Target, a bacterial DUF488 domain-containing protein: MVESVSSRSKSLVDVFTAQFQYSGSDRLDITVKGQDPLGRYFAPSWYLVNEFKYRGLSKSKYKETYLLLMIKSREKHSQEWKELLARDKVTLVCFCKAGTFCHRLLLANFLEELGAVYKGERRLRDVR

Starting binder, a nanobody (VHH): EVQLVESGGGLVQAGGSLRLSCVASGIDVSRRQLAWYRQPPGNERDWVATIIREIGIYADSVKGRFTVSRDNAKNTLYLQMNSLEPEDTATYYCWDYRLEIWGQGTLVTVSS

A model of the two together, with the target as the first chain:
Amino acid sequence: MVESVSSRSKSLVDVFTAQFQYSGSDRLDITVKGQDPLGRYFAPSWYLVNEFKYRGLSKSKYKETYLLLMIKSREKHSQEWKELLARDKVTLVCFCKAGTFCHRLLLANFLEELGAVYKGERRLRDVR
Amino acid sequence: EVQLVESGGGLVQAGGSLRLSCVASGIDVSRRQLAWYRQPPGNERDWVATIIREIGIYADSVKGRFTVSRDNAKNTLYLQMNSLEPEDTATYYCWDYRLEIWGQGTLVTVSS
Repeated sequence: MVESVSSRSKSLVDVFTAQFQYSGSDRLDITVKGQDPLGRYFAPSWYLVNEFKYRGLSKSKYKETYLLLMIKSREKHSQEWKELLARDKVTLVCFCKAGTFCHRLLLANFLEELGAVYKGERRLRDVR
Repeated sequence: EVQLVESGGGLVQAGGSLRLSCVASGIDVSRRQLAWYRQPPGNERDWVATIIREIGIYADSVKGRFTVSRDNAKNTLYLQMNSLEPEDTATYYCWDYRLEIWGQGTLVTVSS
């Protein structure tokens, strides 16, 4: 009997995004200075954040560079990426306001192409 | 079963161009992160380029010379290689990140 991934439909992690104040049990802090032992592998570099916020780096170049960091992160830290994808759900948090350009949305889209399901941005008061 | 089949390799002189194809079956190319890797003779596989949605991300050694793209109607990933150098000589492989599968490879030889 040959089992192949193509013979089974698998639903990987349900992914949400939220502002930093979200406090649910599925919270994953993906900020540069975050202390989450898993979230750190999905954070942008300090250099990238500084170039974008203070030195005029374009949104297009930020996106390109962040995605490169995620490609390299997955190659180097594949077990941590498998751990994330195996969760039931995760809420990616960073400091940006809802609806603004932010790496949490870039990561959510990245994960979708790996088989995760993006469920949208949580509002803080919707966490009940 | 999912398969990735590379083609378009061959012998080309330095400065020339070549377009590689990776025809997929069993997956929808438009919905996948896909990559090109290459293995130079006697060396390990090196990452070349990845396509994420419509964005191509490239290794420094090929940036500006290579372009990754896809044709959703043909379920095919492409690598357009321009300004080829002898150092680009390698077997080129297509890779699907979700299933972690390779194609069989297509050989590119760049002569000086």

The site was a mostly helical surface of the target, with hydrophobic L67, L68, I71, F110 and L114 among charged residues such as K63, E64, R74, E112 and E113. The starting nanobody met it with its three binding loops (CDR1 to CDR3) and part of its framework. Numbering runs sequentially along each chain, without an antibody scheme.

All structures and binding effects were predicted from modelled interfaces, and none was measured. Each variant carried replacements in the binder and was compared with the baseline, the best design up to that point.

Q33->V in CDR1 and R53->N in CDR2 together raised computed binding. Q33 had hydrogen-bonded to the backbone of target F110, whereas valine simply rested against target F110 and E113. N53 gave up the arginine's salt bridges to target E112 and E113 but kept a backbone hydrogen bond to E113. Those lost polar contacts were evidently dispensable, though neither replacement could be credited alone. The pair became the baseline.

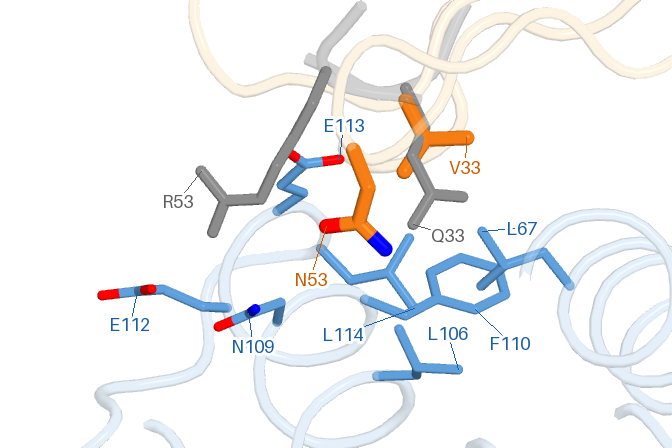
Q33->V and R53->N near target F110, E112 and E113, with old side chains gray, new ones orange and target residues blue. In every panel, a dashed line is a polar contact in that particular model; some don't hold up in repeat predictions, and the text doesn't count them.

With Y97->A in CDR3, the design ranked higher. The tyrosine had lain against target R74 while its backbone hydrogen-bonded to that residue. Alanine kept the bond, which suggested that the main chain did the useful work here. Binder R70 also gained a salt bridge to target E113, and A97 was carried forward.

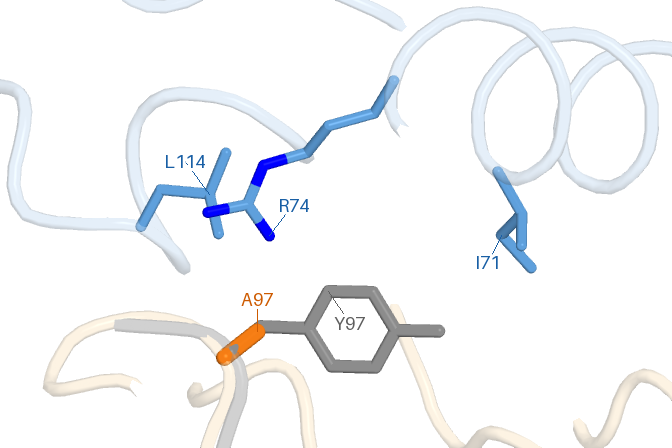
Y97->A beside target I71, R74 and L114.

Computed binding fell sharply with I52->E and N53->S in CDR2. I52 had touched target L67 and F110, and N53 had reached target N109 and E113, but the variant could not be placed reliably. A carboxylate facing hydrophobic residues, close to acidic E113, was a plausible cause, although the serine may have contributed.

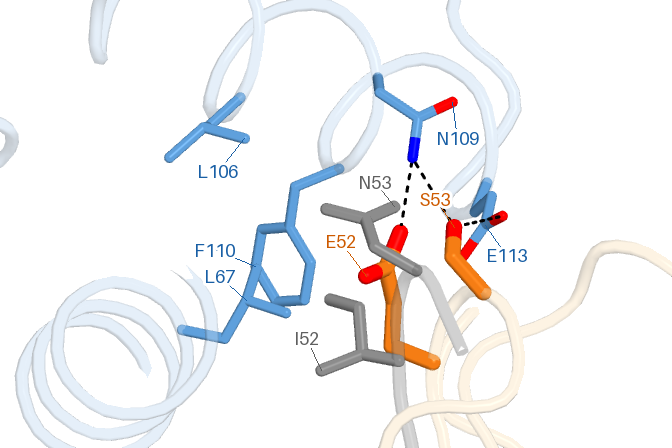
I52->E and N53->S near target L67, F110 and E113.

I52->F alone ranked lower. The ring kept target L67 and F110 and added N109 and E113. Around it, however, binder V33 and N53 lost contacts with target E113, and binder I55 left target K63. In this setting the larger side chain seemed to gain contacts at its neighbors' expense.

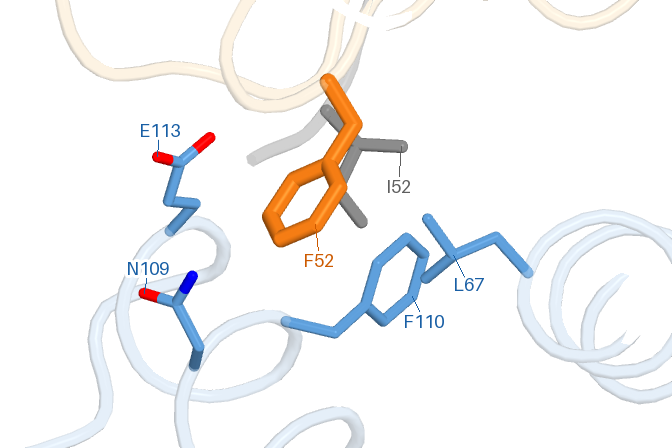
I52->F among target L67, N109, F110 and E113.

Pairing I57->T in CDR2 with A97->T sent computed binding far down, and no dependable complex emerged. I57 had spanned target E64, L67, L68 and I71, a largely nonpolar patch that a shorter, polar threonine would probably cover poorly. T97 also put a branched side chain beside the backbone bond to target R74, so either could have been responsible.

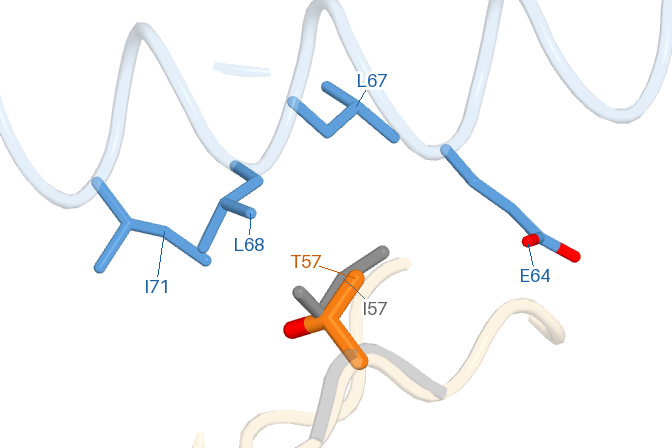
I57->T near target E64, L67, L68 and I71, with the variant laid onto the earlier design's pose.

The CDR1 variant R32->Y ranked much lower. Both arginine and tyrosine only grazed target E113. Binder W47 and I52 gained contact with target I71, while binder R70 lost its salt bridge. These shifts did not explain so large a drop. The arginine may have supported the loop's shape or offered a useful charge near acidic target residues.

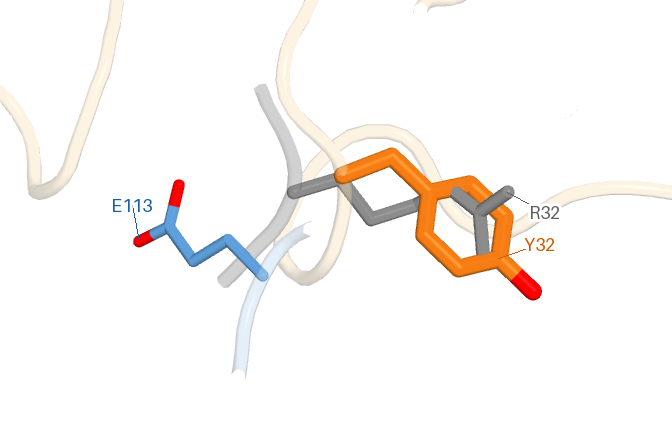
R32->Y beside target E113.

I52->S with I55->Q, both in CDR2, left computed binding about level. Serine lost target L67, kept F110 and hydrogen-bonded to E113. Position 55 moved from target K63 to E64 and L67, while binder N53 picked up target K63 and L67. The loop appeared to compensate for a small polar residue at 52 by redistributing its contacts. The baseline stayed unchanged.

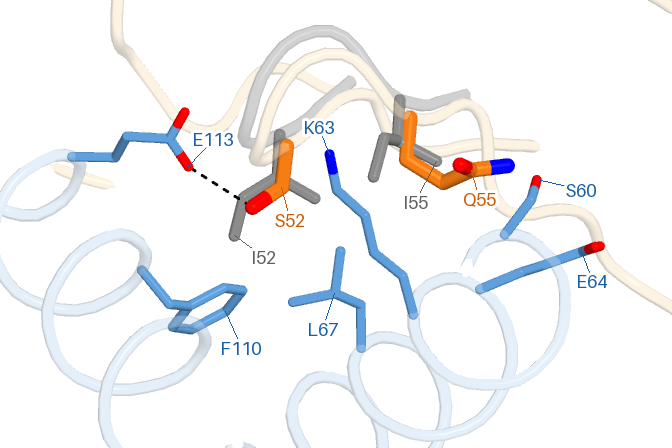
I52->S and I55->Q near target K63, E64, L67, F110 and E113.

The combination of N53->R and I55->A ranked lower. Arginine kept the asparagine's contacts and leaned against target E113, without recovering the salt bridges of the starting design. Alanine only brushed target K63 and L67, where isoleucine had rested firmly against K63. That thinner packing may have mattered, but the two effects were not separated.

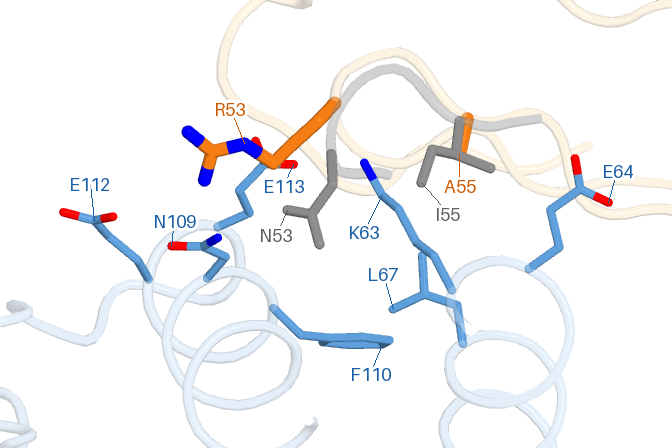
N53->R and I55->A near target K63, L67, E112 and E113.

A97->Q brought computed binding down steeply. Alanine had held a backbone hydrogen bond to target R74, whereas the glutamine variant had no trustworthy binding geometry. Size alone was an unlikely explanation, since tyrosine had fitted earlier. A flexible polar side chain may have been poorly suited to the space near target F110 and L114.

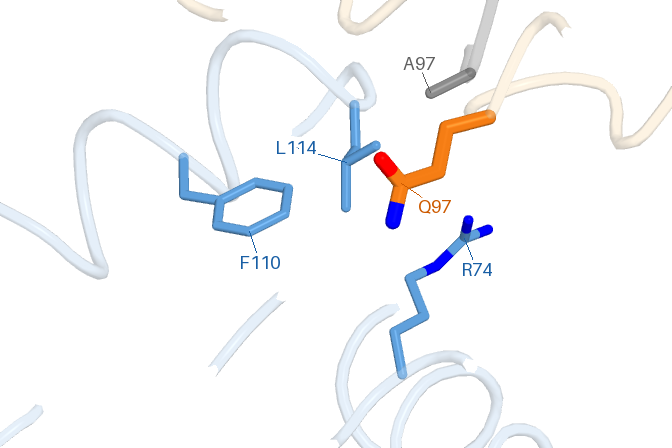
A97->Q near target R74, F110 and L114.

R32->Y combined with I57->T ranked far lower, with no well-defined complex. The variant exchanged both the arginine at the edge of target E113 and the isoleucine covering target L67, L68 and I71. Since R32->Y had already caused a large drop alone, this said little about the threonine.

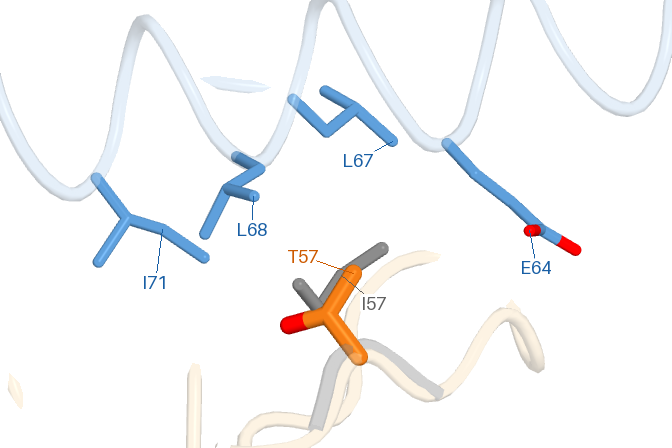
I57->T against target E64, L67, L68 and I71, with the variant superposed on the earlier design's pose.

For I52->F with R98->P in CDR3, computed binding dropped heavily and the binder's position became uncertain. R98 had lain along target L114 and G115. Proline would remove that long side chain and constrain the backbone next to A97. I52->F alone had cost less on this baseline, which pointed to the proline or the combination.

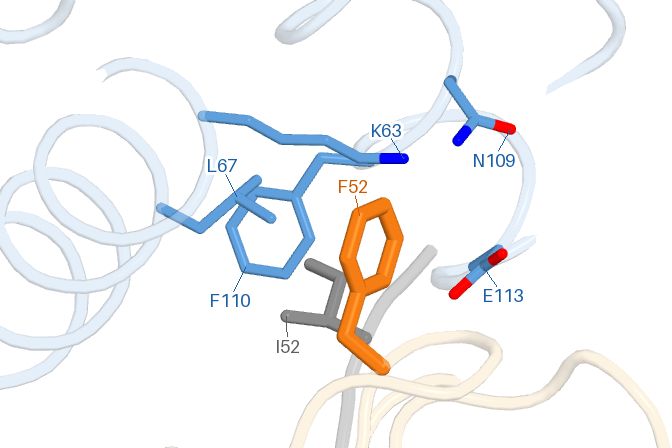
I52->F near target L67, N109, F110 and E113.

N53->I with E100->K in CDR3 made little difference to the ranking. I53 retained target N109 and the backbone bond to E113, and added L67. K100 turned a salt bridge with target R74 into a pairing of like charges. Either the new nonpolar contact offset that penalty or the salt bridge was worth little. Neither replacement was kept.

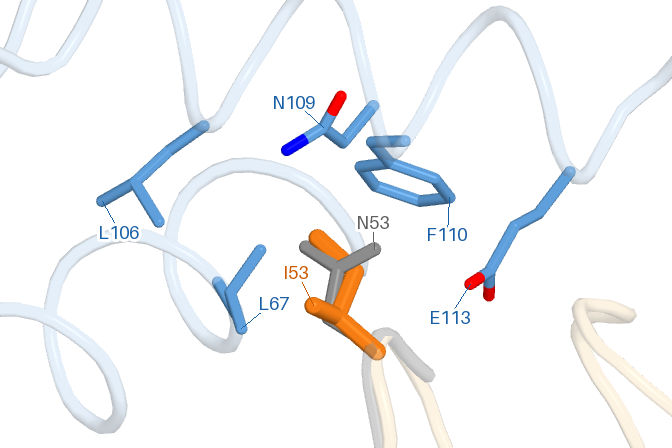
N53->I near target L67, N109, F110 and E113.

V33->R and T50->L in CDR2 ranked well below the baseline. Valine had sat against target F110, E113 and L114, and threonine against target I71. No convincing complex was modelled with the larger residues. Burying a charge against F110 and L114 could have been costly, as could crowding I71.

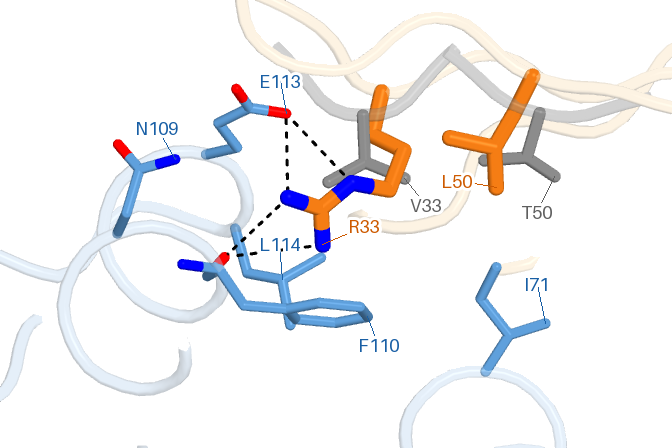
V33->R and T50->L near target I71, F110, E113 and L114.

Computed binding went up with V33->M and N53->K. Methionine kept target F110, E113 and L114, and its flexible nonpolar chain may have fitted them more closely. K53 lost the contact with target N109 and the backbone bond to E113, which it now only skimmed. Binder W47 gained target I71 and binder I52 gained target E113, while the binder R70 salt bridge disappeared. The gain could not be assigned to one replacement, and both entered the baseline.

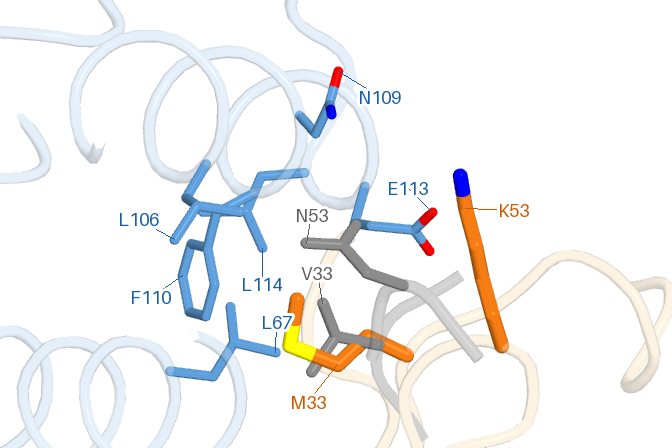
V33->M and N53->K near target N109, F110, E113 and L114.

I52->F together with I57->L ranked about even. F52 added target N109, and L57 kept target L67, L68 and I71 while adding E64. Binder M33 gained a backbone hydrogen bond to target E113, and binder K63 a salt bridge to target E64. The hydrophobic surface seemed to accept these similar residues, but the extra contacts brought no advantage and the baseline stood.

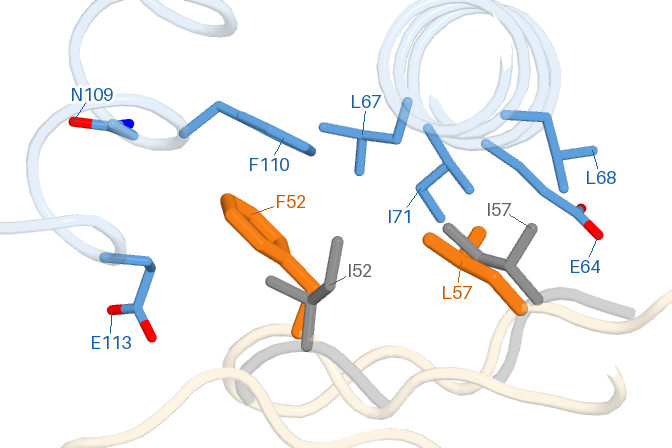
I52->F and I57->L along target E64, L67, L68, I71, N109 and F110.

After R32->W and E100->D, computed binding was much lower. Tryptophan made only glancing contact with target E112 and E113, and the shorter aspartate no longer held target R74. Binder R98 also lost a hydrogen bond to the backbone of target E113. The earlier results with R32->Y and E100->K made position 32 the likelier cause, without isolating it.

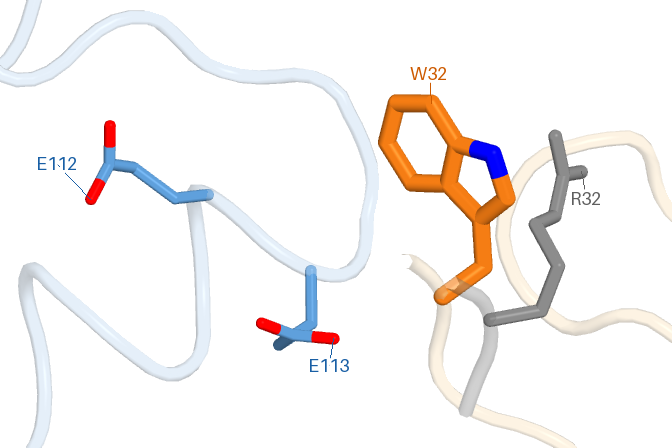
R32->W beside target E112 and E113.

A97->D ranked lower. Aspartate kept the backbone bond to target R74, added a salt bridge to it and touched target L114. The contacts alone would have suggested a gain. Stripping water from a carboxylate beside a leucine may have cost more than the salt bridge returned.

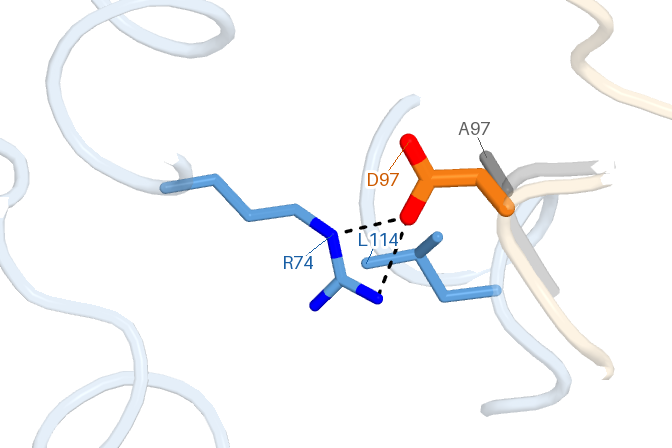
A97->D between target R74 and L114.

On the baseline carrying M33 and K53, I52->F left computed binding essentially unchanged. The ring added target N109 to the isoleucine's L67, F110 and E113, and binder M33 gained a backbone bond to target E113. The neighboring contacts were not lost as they had been with V33 and N53, so the ring's effect appeared to depend on its surroundings. I52 was retained.

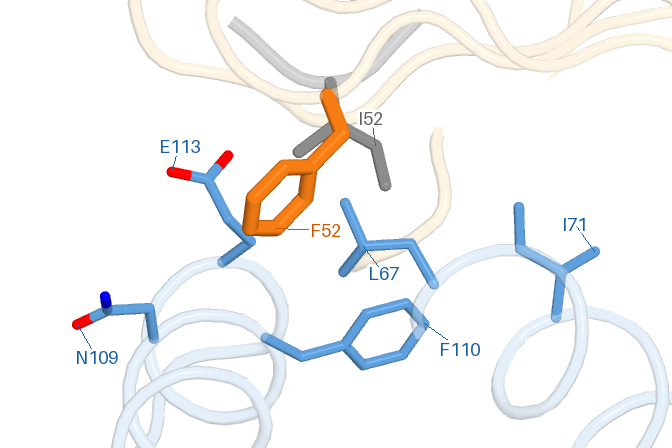
I52->F among target L67, I71, N109, F110 and E113.

The best design overall carried Q33->M, R53->K and Y97->A. It ranked far higher than the start, and its interface was predicted with confidence.

Final sequence: EVQLVESGGGLVQAGGSLRLSCVASGIDVSRRMLAWYRQPPGNERDWVATIIKEIGIYADSVKGRFTVSRDNAKNTLYLQMNSLEPEDTATYYCWDARLEIWGQGTLVTVSS

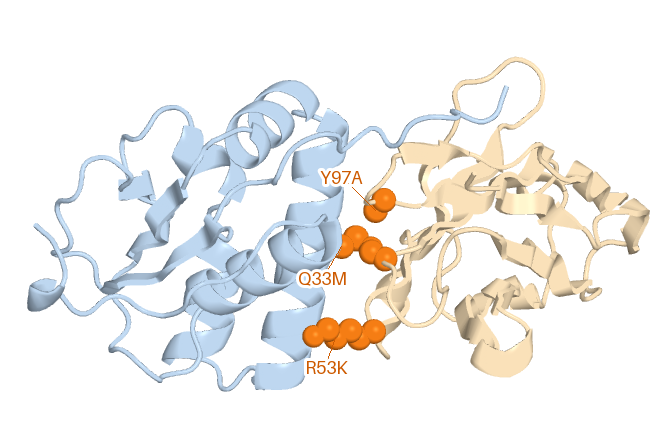
The whole final complex, with the target pale blue, the binder pale orange and the side chains that differ from the start as orange spheres.

The predictions favored a binder that covered two hydrophobic patches. Binder W47, T50 and I57 lay over the target's L67, L68 and I71 patch, and M33 over its F110 and L114 patch, with I52 linking L67 to F110 and I55 resting against target K63. Nonpolar side chains suited binder position 33, methionine in the best design, and isoleucine or leucine suited 57. Isoleucine was sufficient at 52, while 53 accepted varied chemistry and needed no salt bridge.

In CDR3, the models preferred alanine at 97, with its backbone bonded to target R74, and retained R98 along target L114 and G115. Binder E100 paired with target R74, though that bridge did not appear essential. R32 was best kept despite its marginal contact.

The clearest things to avoid were tyrosine at binder position 32 and glutamine or aspartate at 97. Tryptophan at 32, arginine at 33, leucine at 50, glutamate at 52, alanine at 55, threonine at 57 or 97 and proline at 98 were suspect, but appeared only in paired replacements. Extra contacts, even salt bridges, did not reliably raise computed binding.